# Tuning a nanobody against a YCII-related protein, substitution by substitution

The starting design was a 123-residue nanobody (VHH), modelled against a YCII-related domain-containing protein from Mycobacteriaceae. The target sequence may be just one domain of that protein.

Target: MTATDARKELAETGHPGGPIYFACFTRRGNTSLADIERAFPPHKQWIADQEAAGRIVVAGPFLADDLTWDGDGLIVFRLDSAADARRLADQDPMHVQGLRTFEIVPWQLNEGFFRVGLTFSNGAFKFA

Starting nanobody: QVQLQESGGGLVQAGDSLRLSCAASGRTDNIDSMGWFRQAPGKEREFVAASFWVTIVEDSVKGRFTISRNNAKNTVYLQMNSLKPEDTAVYYCVAKVNVSEEDSDYYEYEDYWGQGTQVTVSS

Here is the predicted structure of the unmutated complex.
Amino acid sequence: MTATDARKELAETGHPGGPIYFACFTRRGNTSLADIERAFPPHKQWIADQEAAGRIVVAGPFLADDLTWDGDGLIVFRLDSAADARRLADQDPMHVQGLRTFEIVPWQLNEGFFRVGLTFSNGAFKFA
Amino acid sequence: QVQLQESGGGLVQAGDSLRLSCAASGRTDNIDSMGWFRQAPGKEREFVAASFWVTIVEDSVKGRFTISRNNAKNTVYLQMNSLKPEDTAVYYCVAKVNVSEEDSDYYEYEDYWGQGTQVTVSS
Repeated sequence: MTATDARKELAETGHPGGPIYFACFTRRGNTSLADIERAFPPHKQWIADQEAAGRIVVAGPFLADDLTWDGDGLIVFRLDSAADARRLADQDPMHVQGLRTFEIVPWQLNEGFFRVGLTFSNGAFKFA
Repeated sequence: QVQLQESGGGLVQAGDSLRLSCAASGRTDNIDSMGWFRQAPGKEREFVAASFWVTIVEDSVKGRFTISRNNAKNTVYLQMNSLKPEDTAVYYCVAKVNVSEEDSDYYEYEDYWGQGTQVTVSS
């Protein structure tokens, strides 16, 4: 079942919920942090490309309690199915090189907020 | 061009602490990350820690070593606590500089290395 089909069915019940995304949990496992660090630039480029194309909603590292990064992360895809999300995740340089493994979990965004600041002088905006 | 100058190395006893510093000069406005590698005698150079938009610390020194950065001074620090004889090495500062053109479709990076500072930990 695609995200579009599921949302259509929920809308017919009067309980539509929020948009459905596909959360990619990506884990370092036994890979050395040196190898993760070396591979990060091409991974960063791939992330930026997918974000610019509108296929990534949010992405970021999971941090340890001391706020250091152990190589694990979350990528939330805006795609129509888990199968599409797996195909896209397979293209991440971290996954192509076998440096991380991943799992795709459908996720419905029902609650949350963000605020946006816009300044007229330079046309910039930022999340508040 | 970026020049890196390490300082703070020396001879200490096991259990002691040292703080390494690395100051960057030259074209520092595009430094993406600063970090540390080390090379023990007869071994390959190994990653220790890096600071960019996150902090990475190699597993074998996590909990003992802390990396920090003062962007106003273009300086990175490595605080090394509970030093062990196996930490004996030449410690190299590394800066990864973004040399991508503003309109480029690709990020391009160059690595700049310091000359290294010797850390020796006696038992």

All structures and binding changes here are computational predictions, not experimental observations. Numbering runs sequentially along each chain and follows no antibody scheme.

The nanobody sat across a helical stretch of the target, from Leu33 to Gln45, and the neighbouring strand and loops. Its CDR2 supplied a hydrophobic patch, with Phe52, Trp53, Val54 and Ile56 covering the target's Leu33, Phe40, Pro61 and Trp69. Framework Phe47 lay against the target's Leu33, Ala34 and Glu37, while CDR3 reached Pro41, Lys44 and Gln45. Binder Asp32, Asp59 and Lys62 formed salt bridges with target Lys44, Arg28 and Asp70, respectively.

Each trial modified the incumbent, the best design up to that point. Substitutions always refer to the nanobody.

## Trial 1: Asp32 to Lys, Tyr109 to Ala

Asp32 in CDR1 paired with the target's Lys44, and Tyr109 in CDR3 rested on its Pro41. With both replaced, predicted affinity went down, so the starting design stayed. The variant could not be placed reliably. A lysine facing Lys44 would plausibly turn attraction into repulsion, though the loss of the ring may also have mattered.

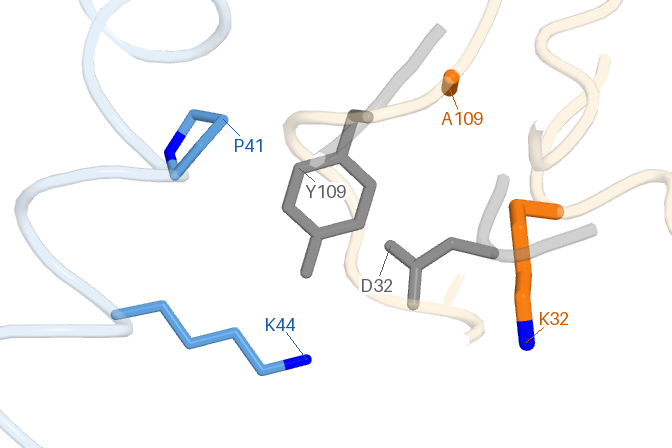
Asp32 to Lys and Tyr109 to Ala near target Pro41 and Lys44, with old side chains gray, new ones orange and target residues blue. Only one of the repeated predictions is pictured each time, with dashes for its possible hydrogen bonds; only those that persist from model to model count as bonds in the text.

## Trial 2: Asp32 to Ser, Ile56 to Phe, Tyr106 to Phe

Besides the Asp32 salt bridge, this trial altered Ile56, nestled against the target's Leu33 and Trp69, and CDR3's Tyr106, which grazed Gln45. The combination impaired predicted binding and was dropped. No dependable binding mode emerged. Serine cannot supply a charge, and phenylalanine may have been too bulky at 56.

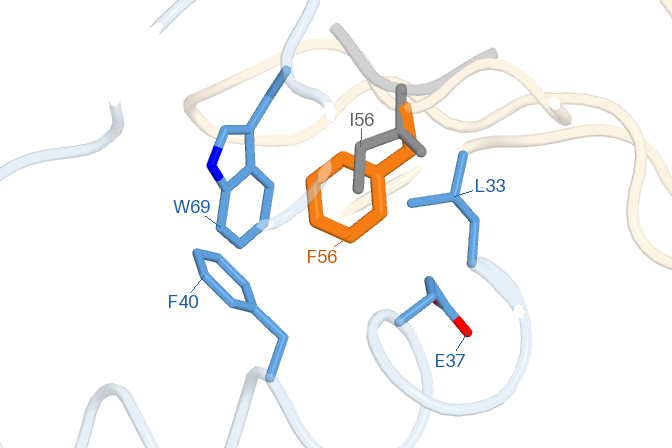
Ile56 to Phe amid target Leu33, Glu37, Phe40 and Trp69.

## Trial 3: Asp59 to Ser, Tyr107 to Lys, Tyr109 to Met

Asp59 in CDR2 paired with the target's Arg28, although it also lay near the like-charged Asp70. In CDR3, Tyr107 leaned on target Lys44 and Gln45, with a backbone hydrogen bond to the latter, and Tyr109 covered Pro41. The variant was predicted to bind less strongly than the incumbent and was discarded. Its position was uncertain, but removing a salt bridge while putting a positive charge near Lys44 could explain the loss.

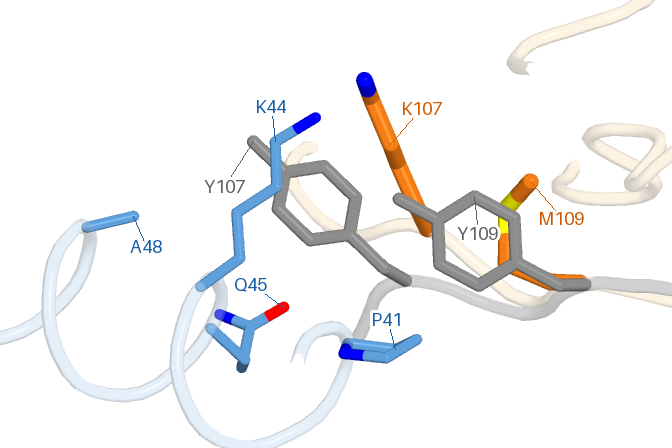
Tyr107 to Lys and Tyr109 to Met, overlaid on the earlier design's pose, with target Pro41, Lys44, Gln45 and Ala48.

## Trial 4: Ile56 to His, Asp59 to Met, Asp105 to Thr

Ile56 touched the target's Leu33 and Trp69, Asp59 engaged Arg28, and CDR3's Asp105 made a backbone hydrogen bond to Gln45. The model suggested that these substitutions left affinity lower, and none was kept. There was no trustworthy complex to inspect. Polar histidine probably suited the greasy patch poorly, and methionine could not pair with arginine.

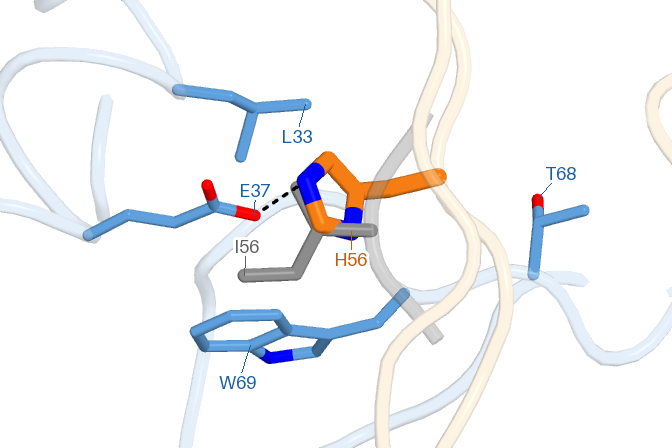
Ile56 to His beside target Leu33, Glu37, Thr68 and Trp69.

## Trial 5: Trp53 to Glu, Glu58 to Asp

Within CDR2, Trp53 lay against the target's Phe40 and Pro61, while Glu58 only brushed Leu33. Predicted affinity rose sharply, and this variant became the incumbent.

Glu53 gave up Pro61 but kept Phe40 and gained a salt bridge with Lys44. Glutamate seems well suited here, since its methylenes can touch the ring while its carboxylate reaches the lysine. Asp58 remained peripheral, so position 53 is the likelier contributor, though it was not tested alone. The gain came despite binder Lys62 losing its hydrogen bond to Thr68 and Tyr107 losing contact with Lys44.

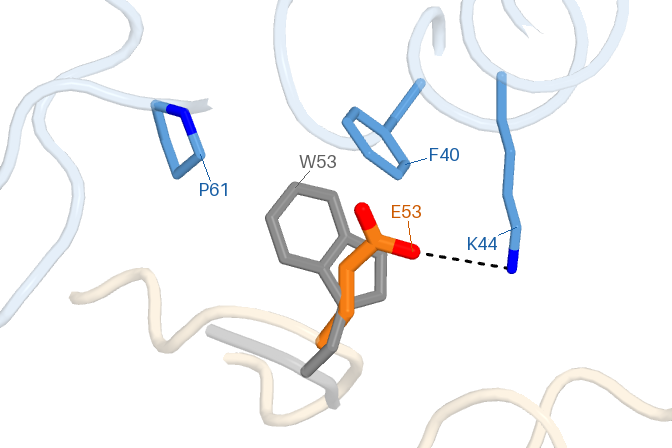
Trp53 to Glu with target Phe40, Lys44 and Pro61.

## Trial 6: Phe52 to Val, Val54 to Ile

Phe52 now rested on the target's Phe40, and Val54 on its Pro61 and Trp69. This pair of substitutions severely impaired predicted binding and was rejected. The model found no convincing placement. Both residues stayed hydrophobic, so shape was the probable issue: valine has less reach than a ring, and isoleucine may have crowded the site.

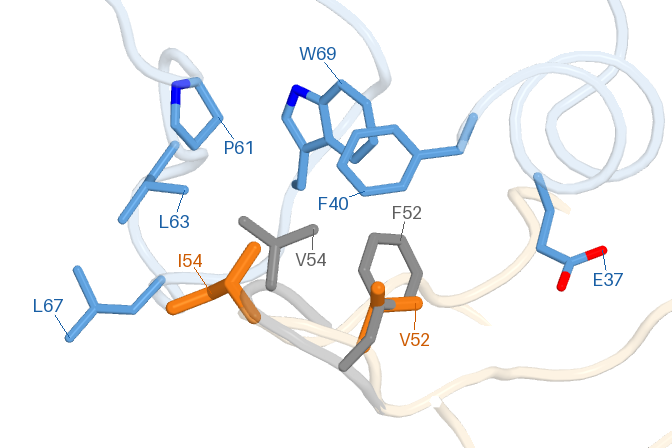
Phe52 to Val and Val54 to Ile among target Glu37, Phe40, Pro61, Leu63 and Trp69.

## Trial 7: Thr55 to Asp, Val57 to Pro

In CDR2, Thr55 hydrogen-bonded to the target's Trp69, backbone to backbone, and Val57 lightly touched Leu33 and Thr68. The variant was predicted to bind far less strongly, so the incumbent stood. Its docking was unresolved. Proline might have distorted the backbone needed for that bond, or aspartate might have been unwelcome near the loop carrying Asp70.

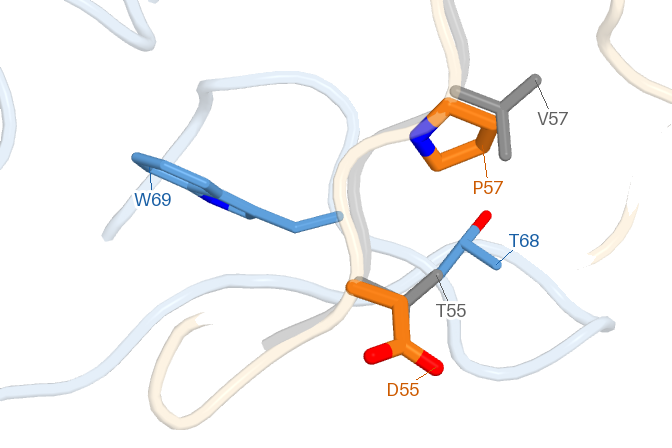
Thr55 to Asp and Val57 to Pro beside target Thr68 and Trp69.

## Trial 8: Phe52 to Tyr, Thr55 to Asn, Lys96 to Arg

Phe52 contacted the target's Phe40, Thr55 held the backbone bond to Trp69, and CDR3's Lys96 just reached Glu37 and Pro41. The model put affinity much higher than before, and all three substitutions were carried forward.

Tyr52 hydrogen-bonded to Glu37 and spread across Glu37, Phe40 and Pro41. Arg96 formed a salt bridge with Glu37, hydrogen-bonded to its backbone and touched Pro41. Asn55 preserved the Trp69 bond, and binder Ala50 also met Glu37. Giving that acidic residue polar partners while retaining an aromatic ring probably drove the gain, but the credit cannot be divided.

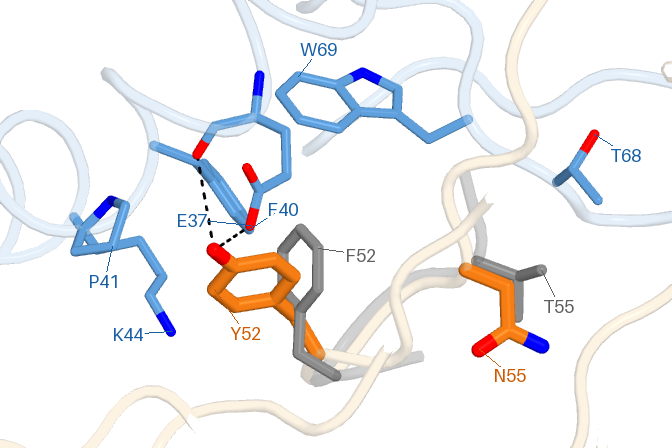
Phe52 to Tyr and Thr55 to Asn with target Glu37, Phe40, Pro41, Lys44, Thr68 and Trp69.

## Trial 9: Glu53 to Trp, Asn55 to Lys, Asp111 to Glu

Glu53 touched the target's Phe40 and paired with Lys44, Asn55 bonded to Trp69, and CDR3's Asp111 had no consistent partner. Predicted affinity fell, leaving the incumbent in place. Trp53 touched both Phe40 and Lys44, Lys55 kept the backbone bond, and Glu111 made no lasting contact. The missing salt bridge was the likeliest cost.

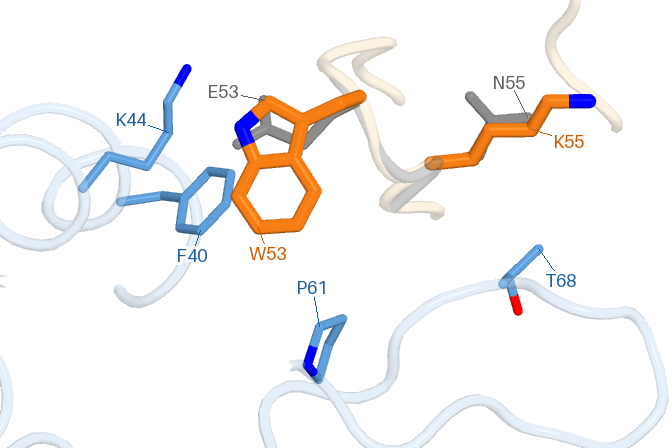
Glu53 to Trp and Asn55 to Lys near target Phe40, Lys44, Pro61 and Thr68.

## Trial 10: Glu53 to His, Asp58 to Ser, Tyr107 to Asn

Glu53 paired with the target's Lys44, Asp58 skimmed Leu33 and Ala34, and Tyr107 lay on Gln45. Together the substitutions weakened computed binding and were not kept. His53 stayed against Phe40 and Lys44 without a salt bridge, and Ser58 remained marginal. Asn107 gained hydrogen bonds to Gln45, which apparently did not compensate.

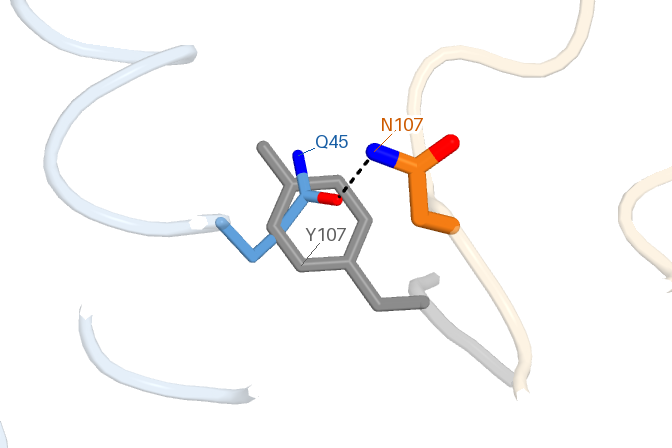
Tyr107 to Asn at target Gln45, with the old binder overlaid on the new pose.

## Trial 11: Val54 to Asn, Tyr109 to Met

In this incumbent, Val54 sat against the target's Phe40 and Trp69, and Tyr109 against Pro41. The variant was expected to bind much less strongly and was set aside. Asn54 left both aromatic residues for Leu63, binder Glu53 lost Phe40, and Met109 only grazed Pro41. A polar amide in the hydrophobic patch was the main suspect.

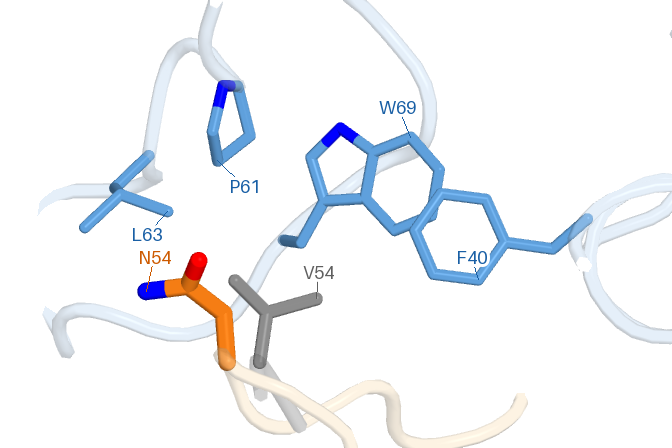
Val54 to Asn among target Phe40, Pro61, Leu63 and Trp69.

## Trial 12: Asp59 to Trp, Arg96 to Glu

Asp59 and Arg96 formed salt bridges with the target's Arg28 and Glu37, respectively. The model indicated a large drop in affinity, and the incumbent remained. No reliable complex was obtained. Neither replacement could keep its salt bridge, and Glu96 would presumably repel Glu37.

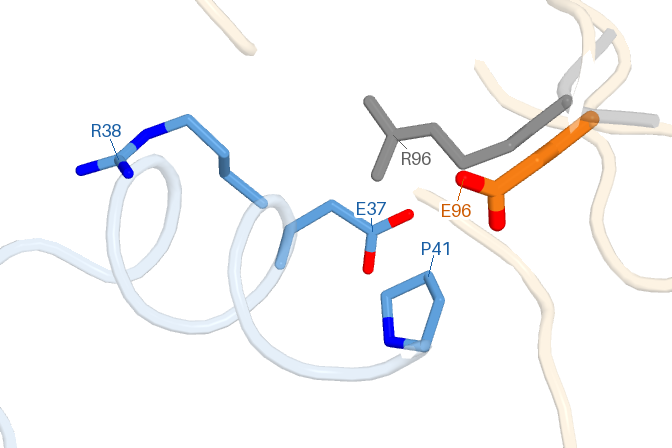
Arg96 to Glu near target Glu37, Arg38 and Pro41.

## Trial 13: Arg96 to Lys, Glu102 to Asp, Tyr109 to Met

All three positions lay in CDR3. Arg96 engaged the target's Glu37 and Pro41, Glu102 had no stable contact, and Tyr109 covered Pro41. Predicted affinity went up, making this the new incumbent.

Lys96 kept the Glu37 salt bridge but not arginine's other contacts. Asp102 found no steady partner, and Met109 only brushed Pro41, which binder Tyr107 now lay against. The contacts do not clearly explain the gain. They do suggest that Tyr109 was dispensable and that Met109 was not the main problem in trial 11.

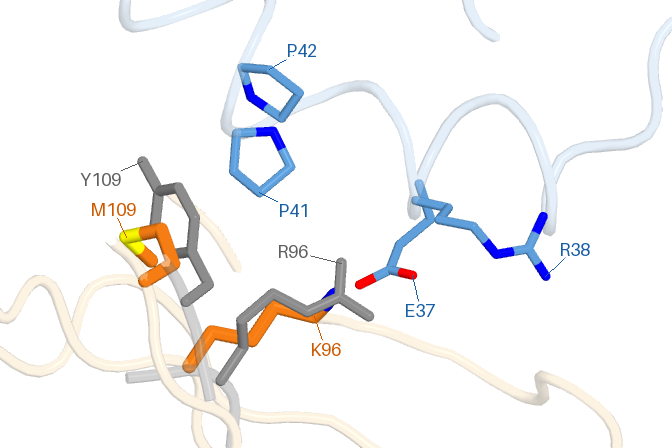
Arg96 to Lys and Tyr109 to Met with target Glu37, Arg38, Pro41 and Pro42.

## Trial 14: Glu53 to Asp, Val57 to His, Tyr107 to Asn

Glu53 spanned the target's Phe40 and Lys44, and Val57 grazed Leu33 and Thr68. Tyr107 covered Pro41 and Gln45 and hydrogen-bonded to the Pro41 backbone. The set impaired modelled binding and was dropped.

Asp53 hardly reached either partner, suggesting that the charge needs glutamate's length. His57 settled on Thr68, while Asn107 made only a backbone hydrogen bond to Gln45. Binder Lys96 also lost its salt bridge, and Lys62 came close to the like-charged target Arg28.

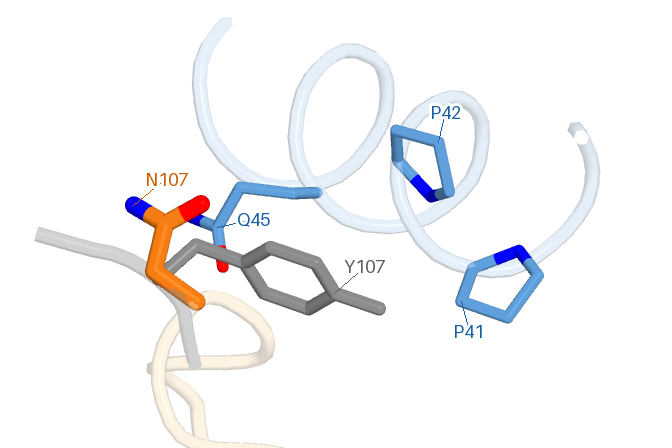
Tyr107 to Asn beside target Pro41, Pro42 and Gln45.

## Trial 15: Tyr52 to Lys, Tyr107 to His

Tyr52 hydrogen-bonded to both the side chain and backbone of the target's Glu37 and covered Phe40 and Pro41. Tyr107 lay on Pro41 and Gln45. The variant was predicted to bind far more weakly than the incumbent, which was retained. Lys52 still touched Phe40 but sat near the positive Lys44 instead of pairing with Glu37, and His107 kept only Gln45. Repulsion and lost packing probably both contributed.

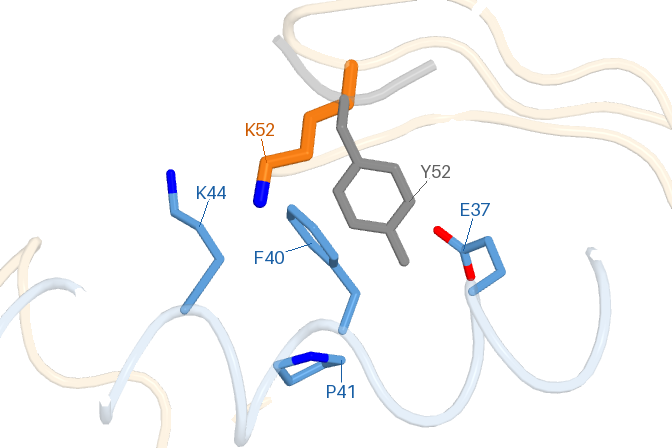
Tyr52 to Lys with target Glu37, Phe40, Pro41 and Lys44.

## Trial 16: Tyr52 to Phe, Glu53 to Asn

These neighbours made polar contacts with the target's Glu37 and Lys44, respectively, and both touched Phe40. According to the model, the substitutions left affinity far lower, so neither was kept. Phe52 lay against Phe40 and Trp69 with no hydroxyl to offer Glu37, and Asn53 scarcely met Phe40. Binder Ala50 and Tyr107 also lost contact with Glu37 and Pro41. Giving up both polar anchors likely explains the size of the drop.

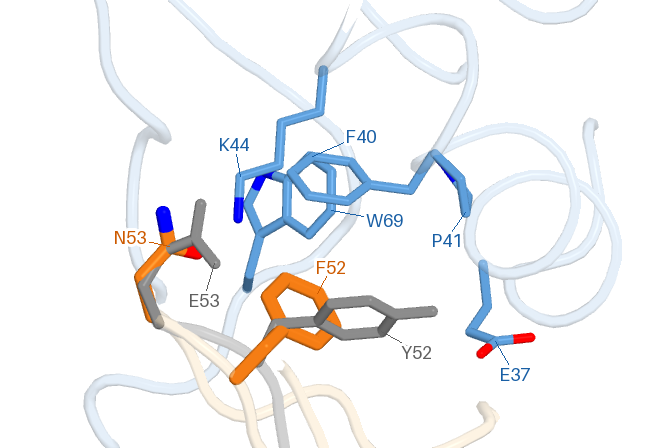
Tyr52 to Phe and Glu53 to Asn with target Glu37, Phe40, Pro41, Lys44 and Trp69.

## Trial 17: Glu53 to Phe, Asp59 to Trp, Tyr107 to Ile

Glu53 and Asp59 paired with the target's Lys44 and Arg28, while Tyr107 engaged Pro41 and Gln45. Predicted affinity fell steeply, and the incumbent held. The variant's placement was too uncertain to interpret, but these hydrophobic side chains could have preserved neither salt bridge.

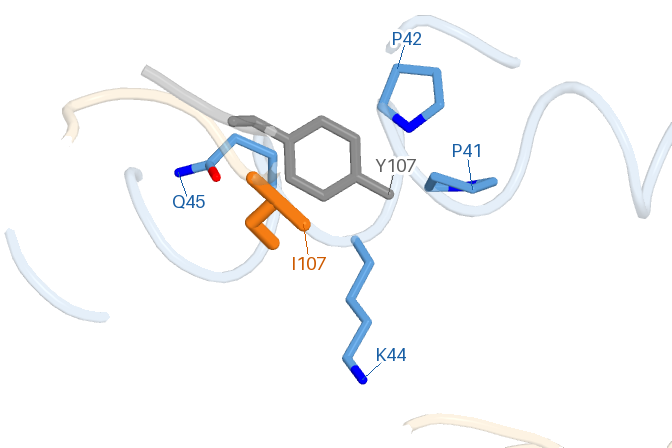
Tyr107 to Ile near target Pro41, Pro42, Lys44 and Gln45.

## Trial 18: Tyr52 to Arg, Asp58 to Val, Tyr107 to Leu

Tyr52 engaged the target's Glu37, Phe40 and Pro41, Asp58 skimmed Leu33 and Ala34, and Tyr107 covered Pro41 and Gln45. The combination greatly impaired predicted binding and was rejected.

Arg52 formed a salt bridge with Glu37 and still touched Phe40 and Pro41, but binder Lys96 lost its own bridge, so arginine may simply have displaced an existing partner. Val58 stayed peripheral. Leu107 lay on Pro41 and Pro42, without tyrosine's hydrogen bond or Gln45 contact.

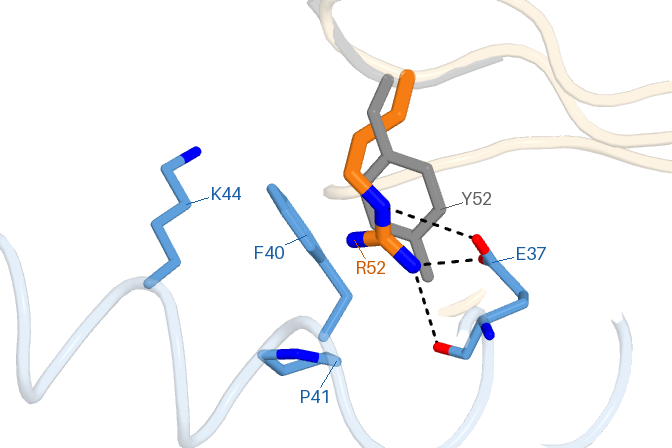
Tyr52 to Arg with target Glu37, Phe40, Pro41 and Lys44.

## The final design

The best design came from trial 13. It had a confidently modelled interface and was predicted to bind far better than the start. It carried Phe52 to Tyr, Trp53 to Glu, Thr55 to Asn, Glu58 to Asp, Glu102 to Asp and Tyr109 to Met, with position 96 back at lysine.

Final nanobody: QVQLQESGGGLVQAGDSLRLSCAASGRTDNIDSMGWFRQAPGKEREFVAASYEVNIVDDSVKGRFTISRNNAKNTVYLQMNSLKPEDTAVYYCVAKVNVSEDDSDYYEMEDYWGQGTQVTVSS

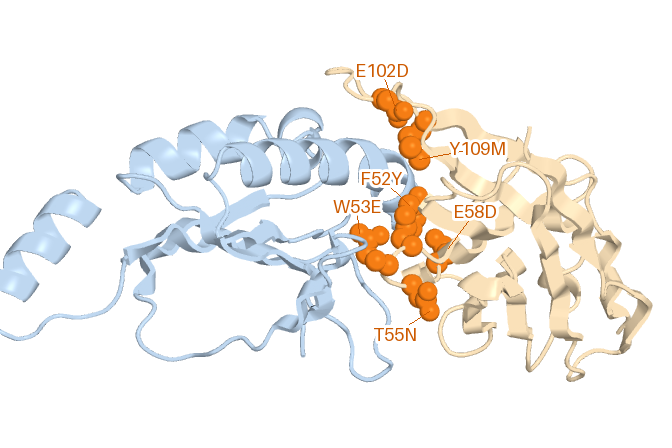
The final complex, with the target pale blue, the binder pale orange and side chains that differ from the start as orange spheres.

## What this target wants from a binder

Every trial combined substitutions, so single-position preferences are inferences. The predictions favor a hydrophobic centre bordered by well-placed charges. At binder position 52 they favor tyrosine, whose ring covers the target's Phe40 and Pro41 while it hydrogen-bonds to Glu37. At 53 they favor glutamate, long enough to touch Phe40 and pair with Lys44. Lysine or arginine at 96 gives Glu37 a countercharge.

The modelled interface also rests on binder Phe47, Val54 and Ile56 for hydrophobic contact with the target's Leu33, Pro61 and Trp69, and on Tyr107 for Pro41 and Gln45. Binder Asp32, Asp59 and Lys62 supply the salt bridges to Lys44, Arg28 and Asp70. Position 55 contributes through its backbone bond to Trp69, which threonine, asparagine and lysine all maintained.

The predictions argue against positive charges facing the target's Lys44, an acid facing its Glu37, polar or bulkier residues at binder positions 54 and 56, and trading salt bridges for extra hydrophobic surface.